The target was Ferredoxin-1 from Vibrio: MIHTVQIVPGDVQFEVTSGQTILSAVMSQNIAWPNRCRVGACGACLGKILQGDVSYDLEPVLSERERLEGWVFACLATPQSDIVLTLEG

The starting antibody Fv, numbered sequentially along each chain, was: VH: QVQLQQSGPGLVKPSQTLSLTCGISGDSITNGINILNWLRQSPSRGLEWLGRTVVDETIYNDYAVSMKSRITINPDTSRNQFSLQLNSVTPEDTAVYYCARDGHFPDTGRLGYFGVWGRGTLVTVSS VL: QSVLTQPPSASGTPGQRVTISCSGSSSNIGRLAVNWYQQVPGKPPKLLIYYDDRRPSGVSDRFSGSKSGTSASLAISGLQSEDEADYYCEALDSRLGDDVFGGGTKLTVL

Every structure here, and every gain or loss in binding, was a computational estimate rather than a measurement.

## Round 1: heavy-chain L111N

L111N, in CDR-H3, was flagged for a large drop in predicted affinity. Leucine had shared a backbone-to-backbone hydrogen bond with target A41, but the variant could not be placed reliably. Asparagine offers the same backbone, so its polar side chain may have unsettled the loop.

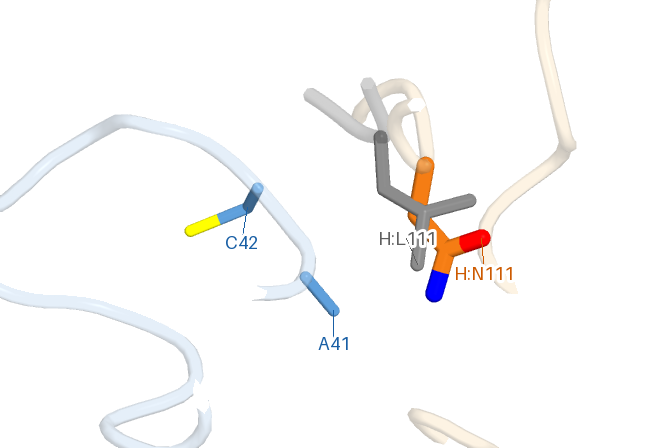
Heavy-chain L111N, with the old side chain in gray, the new one in orange and target A41 and C42 in blue. Only one of the repeated predictions is pictured each time, with dashes for its possible hydrogen bonds; the discussion ignores those that don't recur across predictions.

## Round 2: heavy-chain Y113R

Here's what Y113R did in CDR-H3: it sharply lowered predicted affinity. Tyrosine had only grazed target R36, and arginine left no convincing binding arrangement, perhaps because the two positive charges repelled. The starting design remained the current lead.

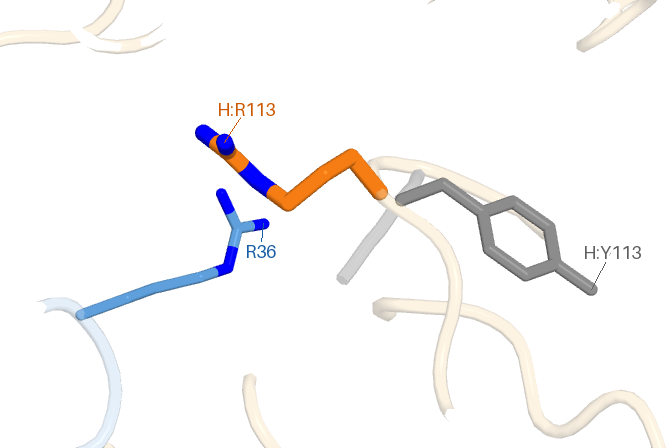
Heavy-chain Y113R, laid onto the earlier design's pose beside target R36.

## Round 3: heavy-chain D56F

I'd call D56F, in CDR-H2, a predicted winner for binding. Aspartate had hardly reached target V39, whereas phenylalanine rested against both V39 and L58. These greasy side chains probably suited a hydrophobic ring better than a charge. The variant became the current lead.

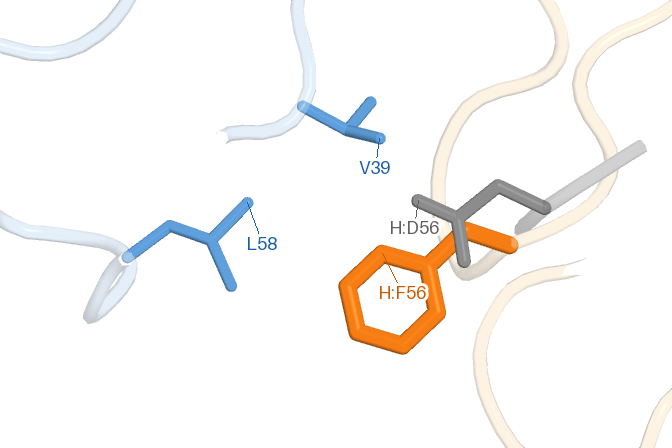
Heavy-chain D56F with target V39 and L58.

## Round 4: light-chain D99E

With D99E in CDR-L3, modelled affinity rose. Both acids formed a salt bridge with target R36, but glutamate's extra carbon may have allowed better geometry.

On the heavy chain, D102 lost its own bridge to target R36, I35 shifted from target C37 to R36, and L111 gained contact with target C42. The change was carried forward.

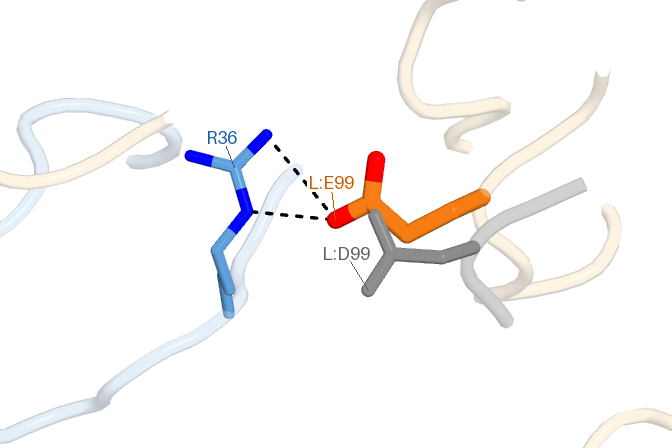
Light-chain D99E with target R36.

## Round 5: heavy-chain R52Y

The R52Y variant, in CDR-H2, was predicted to bind worse than the current lead. Arginine had lain against target R36 despite their like charges. Tyrosine kept that contact and hydrogen-bonded to the R36 backbone.

However, heavy-chain D62 lost its salbridge partner, target R38, which may have outweighed gains such as the restored bridge from heavy-chain D102 to target R36. Arginine stayed.

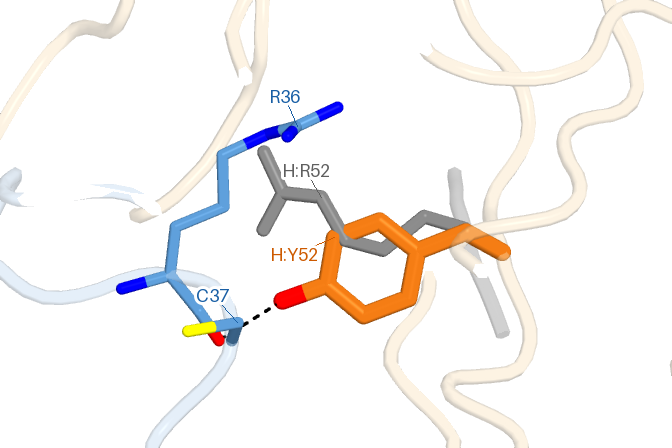
Heavy-chain R52Y with target R36 and C37.

## Round 6: heavy-chain R110W

R110W, in CDR-H3, came back with predicted affinity far down. Arginine had pressed against target A41, C42, V61 and F73, hydrogen-bonded to the V61 backbone and formed a salt bridge with E66. Tryptophan added target G43 and L46 but lost V61 and E66. Extra packing apparently could not replace the polar links, and the change was dropped.

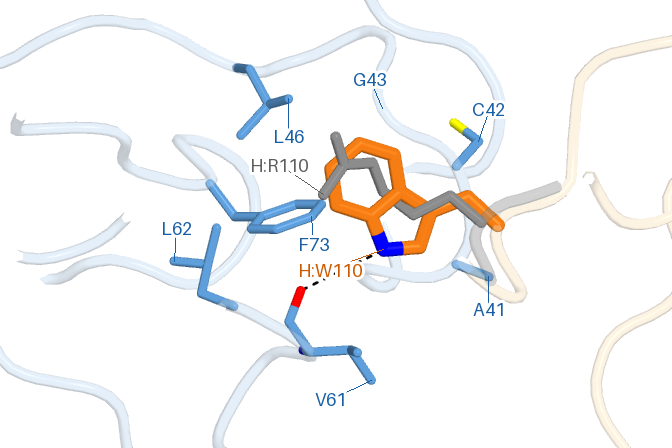
Heavy-chain R110W with target residues including G43, L46, V61 and F73.

## Round 7: heavy-chain R110M

Here's what R110M did at the same position: it greatly reduced expected affinity. Methionine resembles arginine's flexible stalk, and it kept contact with target A41, C42 and F73. The links to target V61 and E66 vanished again, suggesting that the charged tip mattered. The current lead kept arginine.

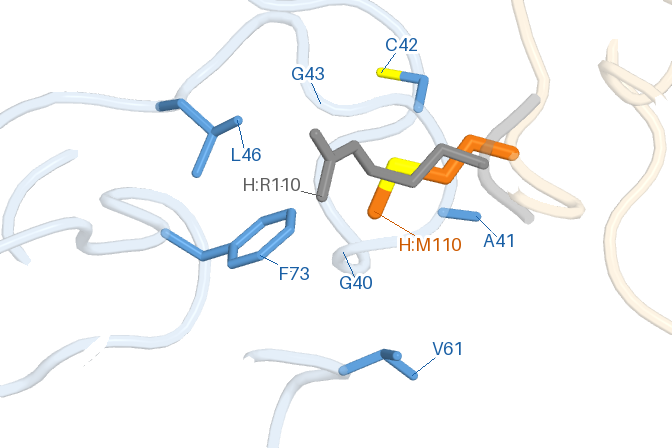
Heavy-chain R110M with target residues including A41, C42, V61 and F73.

## Round 8: light-chain L92F

I'd count L92F, in CDR-L3, as a loss for predicted binding. Phenylalanine settled against target N35, R36 and A44, which leucine had only skimmed. Although other contacts appeared, heavy-chain I33, I35 and V54 lost their packing against target A41, R36 and C37, respectively. The ring may have nudged the whole interface, and it was not kept.

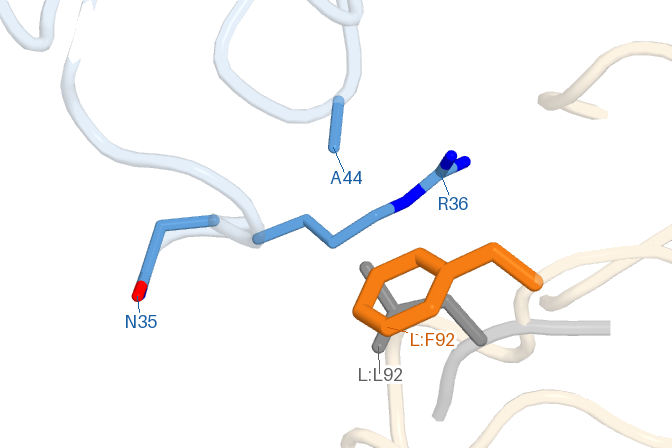
Light-chain L92F with target N35, R36 and A44.

## Round 9: heavy-chain Y60I

When Y60I modified CDR-H2, computed affinity rose. Tyrosine had been touching target R38 and V39, while isoleucine retained only R38. Heavy-chain I35 also eased away from target R36. These contacts did not explain the gain, but the variant became the current lead.

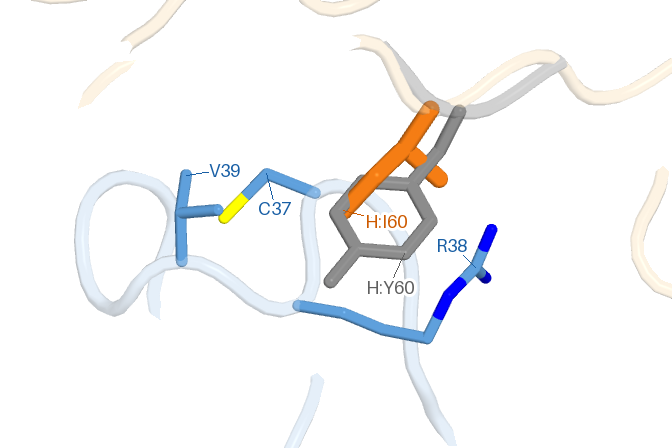
Heavy-chain Y60I with target C37, R38 and V39.

## Round 10: heavy-chain L111R

The L111R variant, in CDR-H3, was expected to bind far worse. Arginine preserved leucine's backbone hydrogen bond to target A41 and its packing against A41 and C42, but heavy-chain R110 lost its packing against target V61. A second positive charge may have disturbed that neighbor. Leucine stayed.

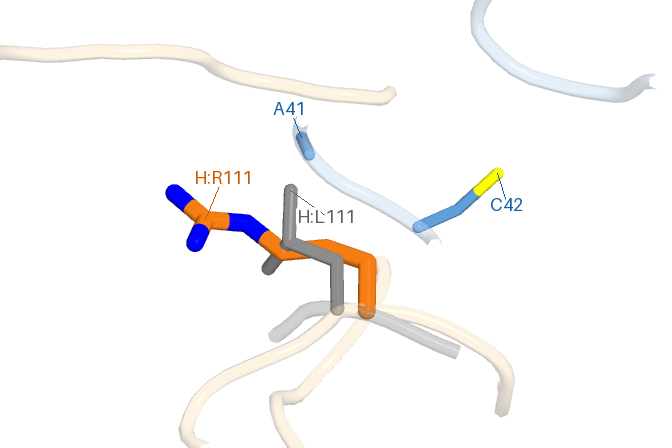
Heavy-chain L111R with target A41 and C42.

## Round 11: heavy-chain I35S

I35S, in CDR-H1, registered a steep fall in predicted affinity. Isoleucine had lightly brushed target R36 and C37, and serine made no lasting target contact. So small a loss hardly explained the result, though isoleucine may have supported nearby loops. The change was discarded.

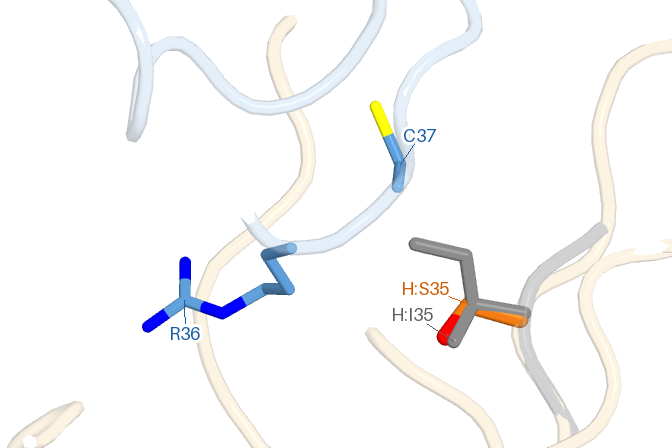
Heavy-chain I35S with target R36 and C37.

## Round 12: heavy-chain T108K

Here's what T108K did in CDR-H3: it lowered modelled affinity. Threonine had sat at the fringe of target V61 and E66. Lysine merely grazed V61 and formed no salt bridge with E66, while heavy-chain L111 lost contact with target C42. The added charge seemingly bought nothing, and threonine remained.

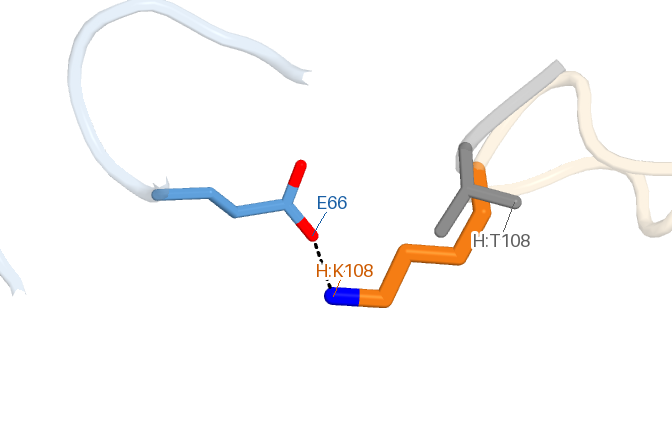
Heavy-chain T108K with target E66.

## Round 13: heavy-chain R110E

I'd call R110E, in CDR-H3, a major loser for predicted binding. Arginine had anchored the loop at target V61 and E66, whereas the variant yielded no dependable bound structure. Glutamate would plausibly repel E66 and could not donate the hydrogen bond to V61. The current lead stood.

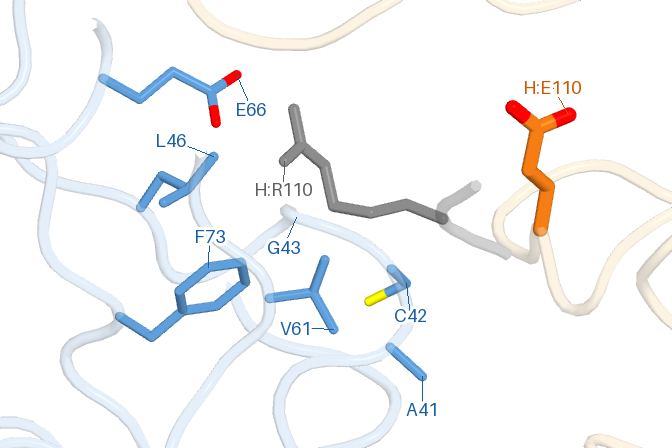
Heavy-chain R110E with target residues including V61, E66 and F73.

## Round 14: heavy-chain F56L

With F56L in CDR-H2, computed affinity fell. Leucine retained phenylalanine's contact with target V39 but missed L58, and heavy-chain I60 slipped off target R38. The position appeared to need reach as well as hydrophobicity, so phenylalanine stayed.

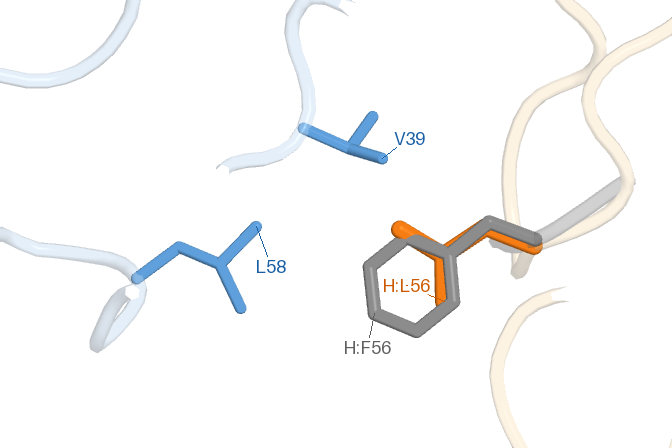
Heavy-chain F56L with target V39 and L58.

## Round 15: heavy-chain I33F

The I33F variant, in CDR-H1, was predicted to bind much worse. Both side chains lay against target V39 and A41, and heavy-chain V54 even gained contact with V39. The contacts left the loss unexplained, although the larger ring may have fitted awkwardly. It was not kept.

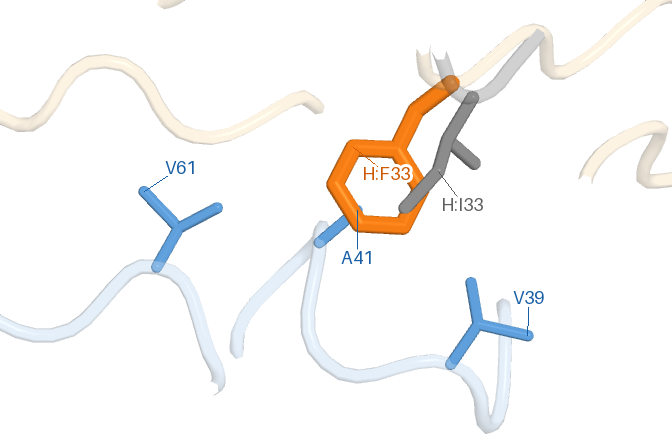
Heavy-chain I33F with target V39, A41 and V61.

## What the predictions favored

The best design combined heavy-chain D56F and Y60I with light-chain D99E. Its interface was modelled with confidence, and it was predicted to bind far better than the start.

Its sequence was: VH: QVQLQQSGPGLVKPSQTLSLTCGISGDSITNGINILNWLRQSPSRGLEWLGRTVVFETIINDYAVSMKSRITINPDTSRNQFSLQLNSVTPEDTAVYYCARDGHFPDTGRLGYFGVWGRGTLVTVSS VL: QSVLTQPPSASGTPGQRVTISCSGSSSNIGRLAVNWYQQVPGKPPKLLIYYDDRRPSGVSDRFSGSKSGTSASLAISGLQSEDEADYYCEALDSRLGDEVFGGGTKLTVL

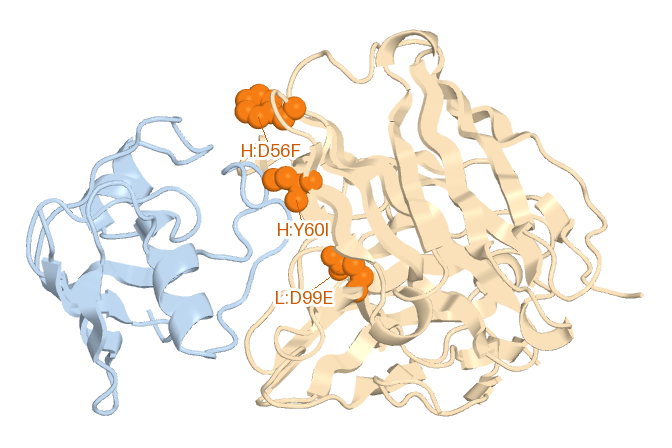
The final complex, with the target in pale blue, the binder in pale orange and the changed side chains as orange spheres.

The predictions favored arginine at heavy-chain 110, with its stalk for packing and its tip for polar links to target V61 and E66. Beside it, heavy-chain L111 suited target A41 and C42 better than the polar or charged alternatives tried. Target V39 and L58 favored a large hydrophobic ring at heavy-chain 56. Target R36 and R38 paired with acids, light-chain E99 and heavy-chain D62 respectively, and isoleucine was preferred at heavy-chain 33, 35 and 60.

The predictions argued against aromatic replacements at heavy-chain 33, 52 and 110 or light-chain 92, new positive charges at heavy-chain 108, 111 and 113, and a small polar residue at heavy-chain 35. Extra contacts alone were a poor guide to predicted affinity, especially when they came at the expense of existing ones.